# Fitting a minibinder to an Immunity protein 63 domain

The target is an Immunity protein 63 domain-containing protein from Cytophagales, possibly just one domain of it: MTLSAIKEQIETLGGLINVPHHLYPTYGYSADGALPHIELDGSGTFHFVVVERGQELERRATTALDDLLYWIFDTITFSMACRFELDNRNHSQDFRRILFSQQEEFLGRININWQETKRTEHNLILTKHPFTDEVFNS

The starting design is a minibinder of 64 residues: MSKKEKLKKLLEKYMESIGIPPVGIQAKAFRKALNEAIKKDPNVEQPKSKNGLYDILKKVKEEN

Modelled complex:
Amino acid sequence: MTLSAIKEQIETLGGLINVPHHLYPTYGYSADGALPHIELDGSGTFHFVVVERGQELERRATTALDDLLYWIFDTITFSMACRFELDNRNHSQDFRRILFSQQEEFLGRININWQETKRTEHNLILTKHPFTDEVFNS
Amino acid sequence: MSKKEKLKKLLEKYMESIGIPPVGIQAKAFRKALNEAIKKDPNVEQPKSKNGLYDILKKVKEEN
Repeated sequence: MTLSAIKEQIETLGGLINVPHHLYPTYGYSADGALPHIELDGSGTFHFVVVERGQELERRATTALDDLLYWIFDTITFSMACRFELDNRNHSQDFRRILFSQQEEFLGRININWQETKRTEHNLILTKHPFTDEVFNS
Repeated sequence: MSKKEKLKKLLEKYMESIGIPPVGIQAKAFRKALNEAIKKDPNVEQPKSKNGLYDILKKVKEEN
């Protein structure tokens, strides 16, 4: 597996949901600005890395390509869902209703197993922090 | 650790606990979207939700 092959696969999958160009990771180097980048070391381990202002904020390592791709698309689809929620905001409900639902929908277009994983993660969050719908009376 | 850094860490921990990534480009995108929503309509805040994301975010803004 090479970085070039990973890039091609990510772009193919991203095409399924029309990922904006600026949300794709960089490969083998950091563009800073909290944009993730991917490293592949000599042992075949993939690294998902986040750098901001020259400071490494996060690094996840895996030997499973599916883990890496999930982390990448989890990141991308969350950003896309934020824009969607802002554009479709419902003032009478918890913003997470639209945000979580849309992220799951984006993932489902790419990989049904990733959708199921994210839905489970969201349901666990909601167990401790249930939706709180607010109605403002004018 | 400064008051600002303590509040930032509190916000990040709360965001993660409710499914909002606390760092990276997603965190930036979320905070930008939330700030735009608040500017357009201050009532988008969660006034009935004690110790919620909006309350923490508001405290962070007041410290800046």

The site centres on a target helix bearing Thr75, Phe78, Ser79 and Cys82, with Phe95 on a neighbouring helix. At the start, the binder's helix 2 does most of the touching: Ile25 rests on Thr75, Gln26 on Phe78, Ala29 on Ser79, and Phe30 on Phe78, Cys82 and Phe95. The binder's Lys28 lies against the target's Ala34 and forms a salt bridge with its Glu52. Ile20, in a binder loop, and Leu53, in helix 3, also meet Phe95.

Each round makes one or more substitutions in the running best and compares the result with it. All the structures and outcomes here are computed predictions of the interface, and none has been measured.

## Helix 1 and the loop after it

What does S17V do in helix 1? It is predicted to be neutral, and the starting design stays. The binder's Ser17 only grazes the target's His129, whereas valine packs against His129 and Arg96 and makes a backbone hydrogen bond to Arg96. But the binder shifts, and its Ile20 comes off the target's Phe95, so the gain and the loss may cancel.

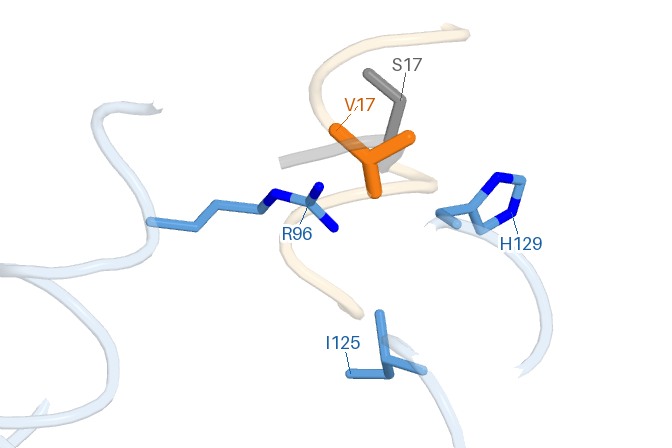
S17V near the target's Arg96, Ile125 and His129, with the old binder laid onto the new pose, the old side chain gray, the new one orange and target residues blue. Dashes in these pictures mark polar contacts in a single prediction; the discussion ignores those that don't recur across predictions.

How does G19W fare in the adjoining loop? It ranks worse and is dropped. The binder's Gly19 just brushes the target's Ile125, and with tryptophan there the prediction finds no reliable placement for the binder. Glycine takes almost no room and allows backbone angles that other residues resist, and the loop may need either property.

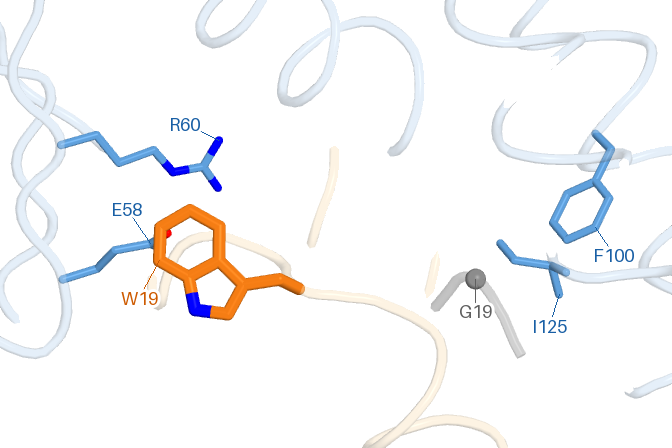
G19W laid onto the earlier design's pose, with the target's Glu58, Arg60, Phe100 and Ile125.

## Helix 2 and the central target helix

Does E36D, a shorter acid in helix 2, make a difference? The ranking hardly moves, so glutamate stays. The binder's Glu36 is only marginally in touch with the target's Arg83, and aspartate merely skims Arg83 and His22. Neither acid holds a firm contact in this pose, which may be why the swap matters so little.

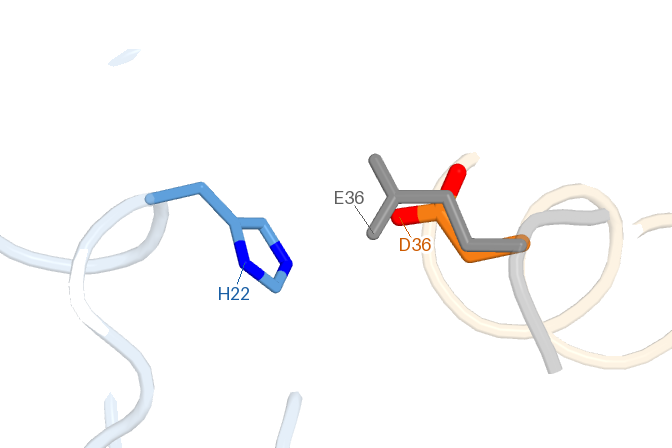
E36D and the target's His22, with the old binder laid onto the new pose.

What about F30W/L53F, with larger side chains in helices 2 and 3? The modelled interaction is about as strong as before, and the pair is not kept. The binder's Trp30 retains the target's Cys82 and Phe95 but loses Phe78, while Phe53 has no consistent contact where leucine touched Phe95. The pose shifts, bringing the binder's Ala29 onto Phe78. The extra bulk seems to rearrange the packing without improving it.

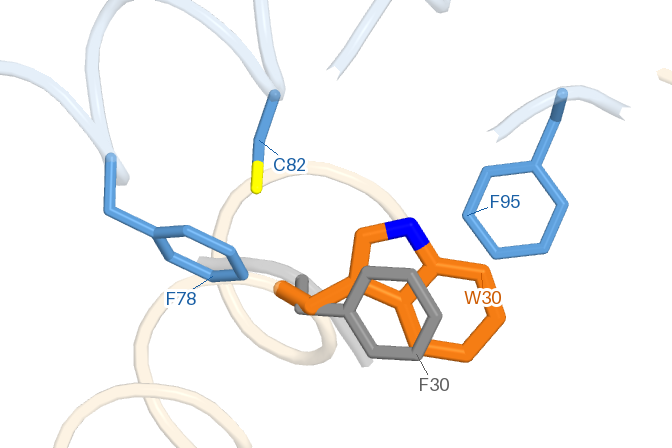
F30W with the target's Phe78, Cys82 and Phe95.

What happens with I25P, early in helix 2? The design ranks better and becomes the running best. Isoleucine packed on the target's Thr75 alone, but proline nestles against Pro36 and Val50 as well. The binder's Lys28 also gains packing and a hydrogen bond to the backbone of the target's Gly33, although Phe30 leaves Cys82 and Leu53 leaves Phe95. Proline disrupts the middle of a helix but is often comfortable in the first turn, and its compact ring plausibly lets this end settle into a largely nonpolar hollow.

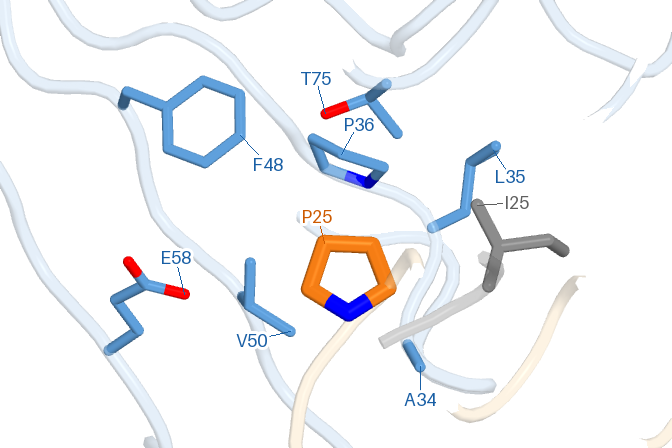
I25P among the target's Ala34, Leu35, Pro36, Phe48, Val50, Glu58 and Thr75.

How does Q26H/E36K, both in helix 2, compare? The modelled interaction gets stronger, and both substitutions are carried forward. In the running best, the binder's Gln26 hydrogen-bonds to the target's Asp74 and packs on Phe78. Histidine does the same and adds packing on Thr75. Position 36 looks less favorable, since the salt bridge Glu36 now has with the target's Arg83 gives way to neighbouring positive charges. Elsewhere, the binder's Ser49 and Lys50 gain hydrogen bonds to the target's Glu134, and Leu53 returns to Phe95. With the substitutions made together, neither can take the credit.

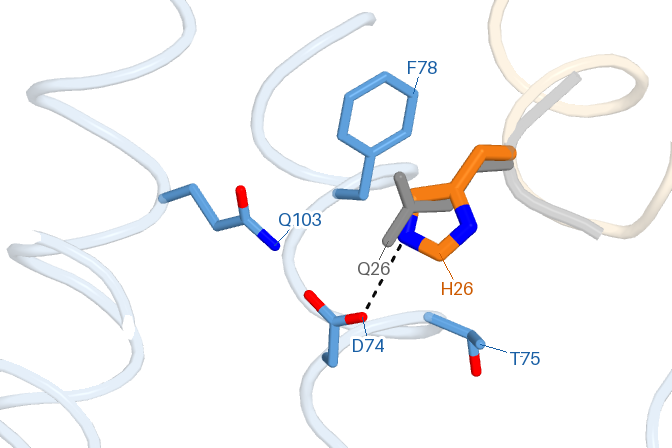
Q26H with the target's Asp74, Thr75, Phe78 and Gln103.

Can the same position take H26V? This variant ranks far worse, so histidine stays. The binder's His26 bonded to the target's Asp74 while lying against Thr75 and Phe78, and with valine no dependable pose emerges. Valine's short, branched side chain cannot make that hydrogen bond, which is a likely part of the explanation.

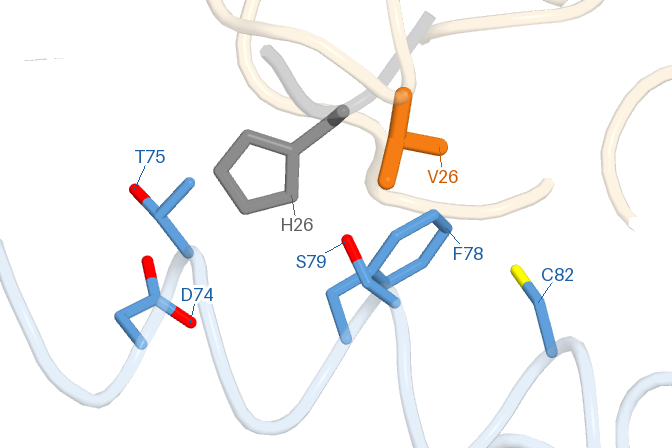
H26V with the target's Asp74, Thr75, Phe78, Ser79 and Cys82.

## The Arg96 and His129 edge, and helix 2 nearby

Does I18L matter at the end of helix 1? The prediction is neutral, and isoleucine is retained. Both side chains pack on the target's Phe95 and Arg96. With leucine, the backbone hydrogen bond to Arg96 passes from binder position 18 to Ser17, which gives up its bond to the target's His129 and packs there instead, alongside Glu16. The binder's Ile20 loses Phe95, and its Arg31 loses a salt bridge with the target's Glu52. These exchanges appear to even out.

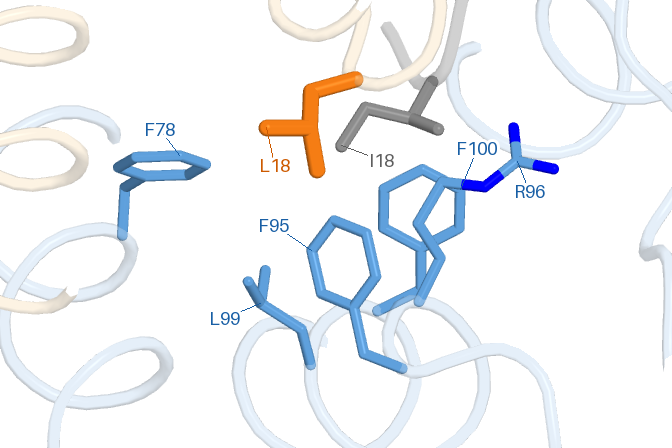
I18L with the target's Phe78, Phe95, Arg96, Leu99 and Phe100, the old binder laid onto the new pose.

What comes of I18V/P25K, in helices 1 and 2? The modelled interaction gets much weaker, and the pair is discarded. The binder's Val18 packs on the target's Phe78 and Phe95 but lets go of Arg96. Lys25 leaves proline's seat on Pro36, Val50 and Thr75 and only glances off His22 and Ala34. The pose shifts, and the binder's His26 loses its bond to Asp74. New contacts from helix 1, including a salt bridge from Glu16 to the target's Lys128, do not compensate. A long, charged side chain seems a poor match for the hollow, though this round cannot separate the substitutions.

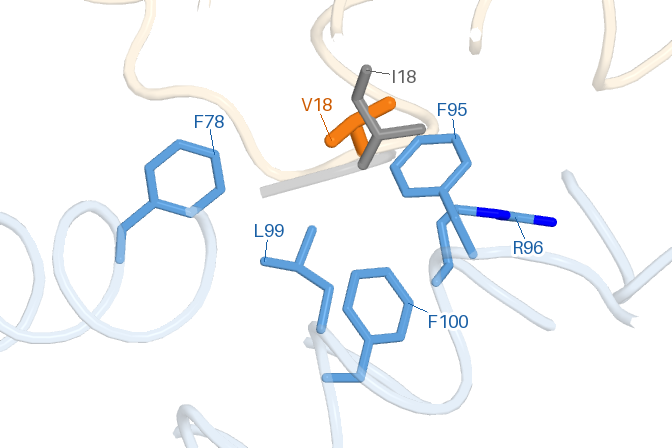
I18V with the target's Phe78, Phe95, Arg96, Leu99 and Phe100, the old binder laid onto the new pose.

How does the loop after helix 1 respond to G19H? The substitution is predicted to be strongly deleterious and is rejected. The binder's Gly19 lightly touches the target's Ile125 and His129, and the histidine variant cannot be placed with confidence. As with tryptophan, the cause could be crowding or a loss of backbone freedom, and glycine's faint contacts do not say which.

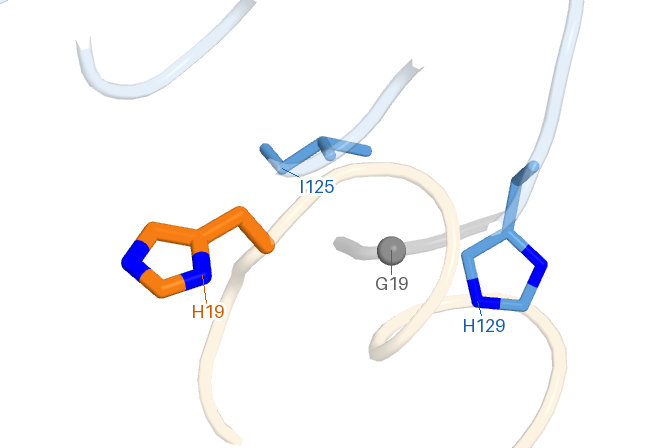
G19H beside the target's Ile125 and His129.

## Helix 2 and the loop before helix 3

What does K28Y/N51S do to helix 2 and this loop? It ranks worse, leaving the running best as it was. Tyrosine at binder position 28 still packs on the target's Ala34, but loses lysine's packing and hydrogen bond at Gly33. The binder's Asn51 skimmed the target's Asp94, Phe95, Thr132 and Glu134, while the shorter serine has no lasting contact. As the pose shifts, the binder's Ser49 and Lys50 release Glu134, and Leu53 slips off Phe95. Either substitution, or both, could be responsible.

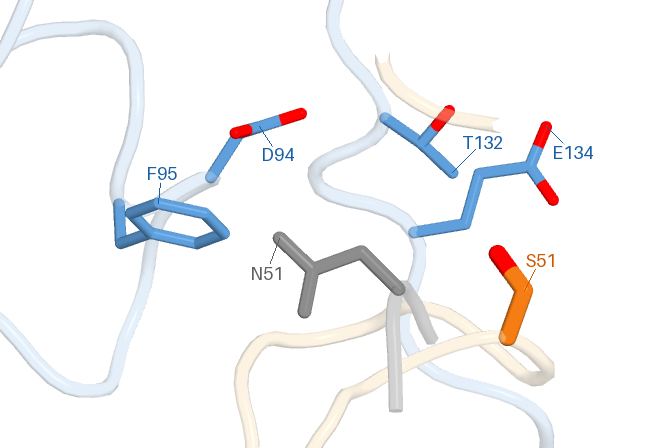
N51S with the target's Asp94, Phe95, Thr132 and Glu134.

And I18V/P47L, which pairs helix 1 with this loop? It ranks about level and is not adopted. Here the binder's Val18 keeps isoleucine's packing on the target's Phe95 and Arg96, along with the backbone hydrogen bond. Position 47 stays peripheral, with proline grazing the target's Phe136 and leucine grazing His91. The Ser49 and Lys50 bonds to Glu134 disappear, as does Leu53's contact with Phe95, at no clear cost. Since valine is tolerated here, P25K looks the likelier cause of the earlier I18V/P25K result.

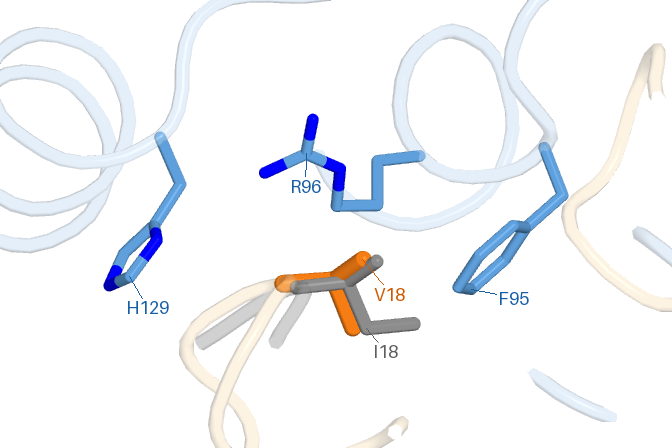
I18V with the target's Phe95, Arg96 and His129.

What if helix 2 carries a different ring, through H26F? The ranking falls sharply, and histidine is kept. Phenylalanine might be expected to mimic the binder's His26 against the target's Thr75 and Phe78, yet no trustworthy pose is found. Like valine, it has no side-chain group to hydrogen-bond with Asp74. Glutamine and histidine both do, which suggests that this polar link helps locate the helix.

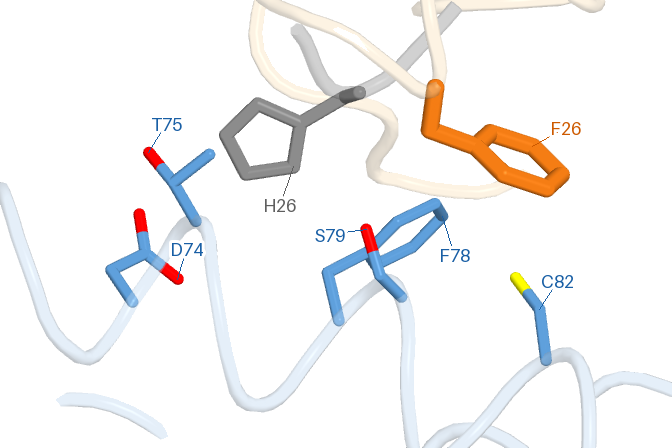
H26F with the target's Asp74, Thr75, Phe78, Ser79 and Cys82.

How does P25R/N51S turn out? The pair is predicted to be highly deleterious and is set aside. The binder adopts a different pose, in which its Arg25 merely brushes the target's His22, Leu23, Gly33, Ala34 and Leu35, and the packing on Pro36, Val50 and Thr75 is gone. The binder's Ser51 again lacks a stable contact. Arginine's behaviour echoes lysine's, pointing to a poor fit for long positive side chains at position 25, though neither is tested alone.

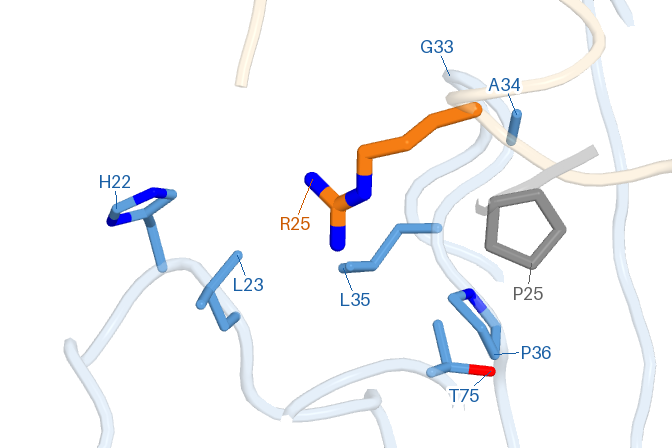
P25R with the target's His22, Leu23, Gly33, Ala34, Leu35, Pro36 and Thr75.

## Helix 2 opposite Cys82 and Arg83

What is the effect of A33M, further along helix 2? The modelled interaction gets stronger, making this the new running best. The binder's Ala33 reaches only the target's Cys82, while methionine keeps that contact and extends to Leu86. Its flexible, nonpolar side chain suits a helix and probably covers hydrophobic surface that alanine leaves exposed.

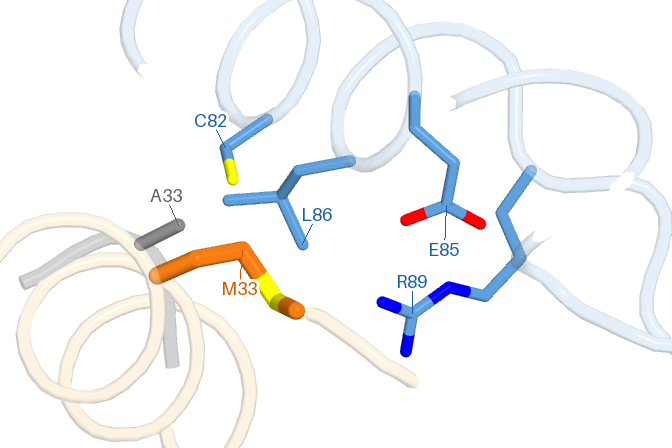
A33M with the target's Cys82, Glu85, Leu86 and Arg89.

Does K36R, one helical turn on, change anything? It ranks better and is carried forward. At this binder position, both lysine and arginine pack on the target's Leu86 and sit near the like charge of Arg83, so the local contacts do not explain the gain. Arginine's flat, charge-spreading tip may be easier to accommodate there. Some distance away, the binder's Tyr54 also gains packing on the target's Glu134.

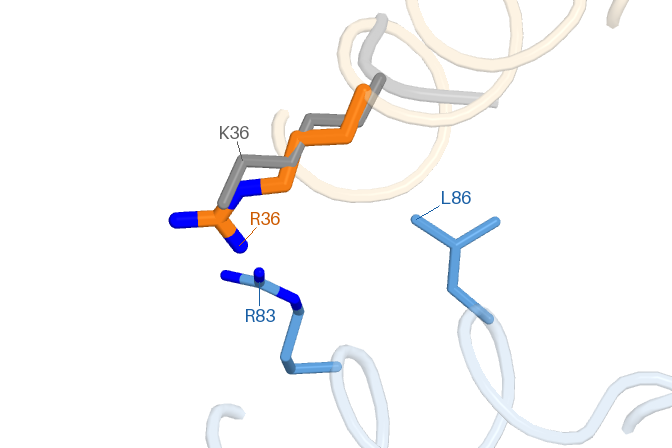
K36R beside the target's Arg83 and Leu86.

## The whole interface

The overall best carries I25P/Q26H/A33M/E36R relative to the start, all in helix 2. It ranks far better than the starting design, and its interface is predicted with confidence.

Its sequence is: MSKKEKLKKLLEKYMESIGIPPVGPHAKAFRKMLNRAIKKDPNVEQPKSKNGLYDILKKVKEEN

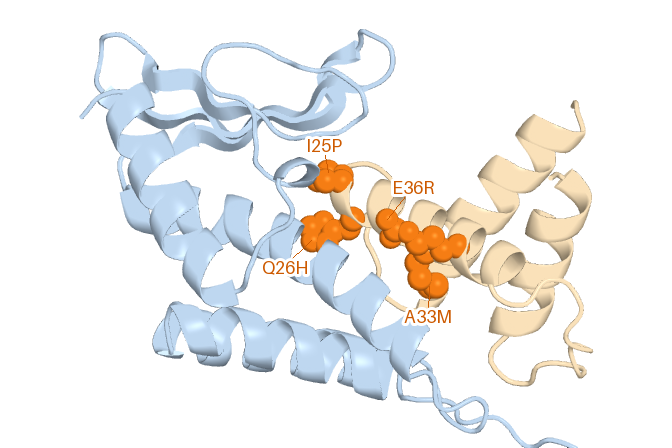
The final complex, with the target pale blue, the binder pale orange and the side chains that differ from the start as orange spheres.

The predictions favor a binder whose helix 2 fits closely along the target's central helix. Position 25 does best with a compact proline against the target's Pro36, Val50 and Thr75. Position 26 calls for a side chain that can hydrogen-bond to Asp74 while packing on Thr75 and Phe78, as histidine does. Further along, methionine at 33 spans Cys82 and Leu86, and arginine at 36 is preferred to lysine.

Around that helix, the binder's Ile18, Ile20, Phe30 and Leu53 form a nonpolar cluster on the target's Phe95, with some latitude among aliphatic side chains at 18. Polar contacts line the rim of the final model. The binder's Lys28 bonds to the backbone of Gly33, Arg31 pairs with Glu52, and Lys40 pairs with Asp87. Its residues 49 to 51 hold the target's Thr132 and Glu134, and Tyr54 bonds to His91, though most of these rim contacts are not tested individually.

The predictions argue against bulky replacements for the binder's Gly19, nonpolar side chains at 26 and, less certainly, long positive ones at 25. They also give reason for caution with K28Y/N51S, and no reason to enlarge positions 30 and 53 together.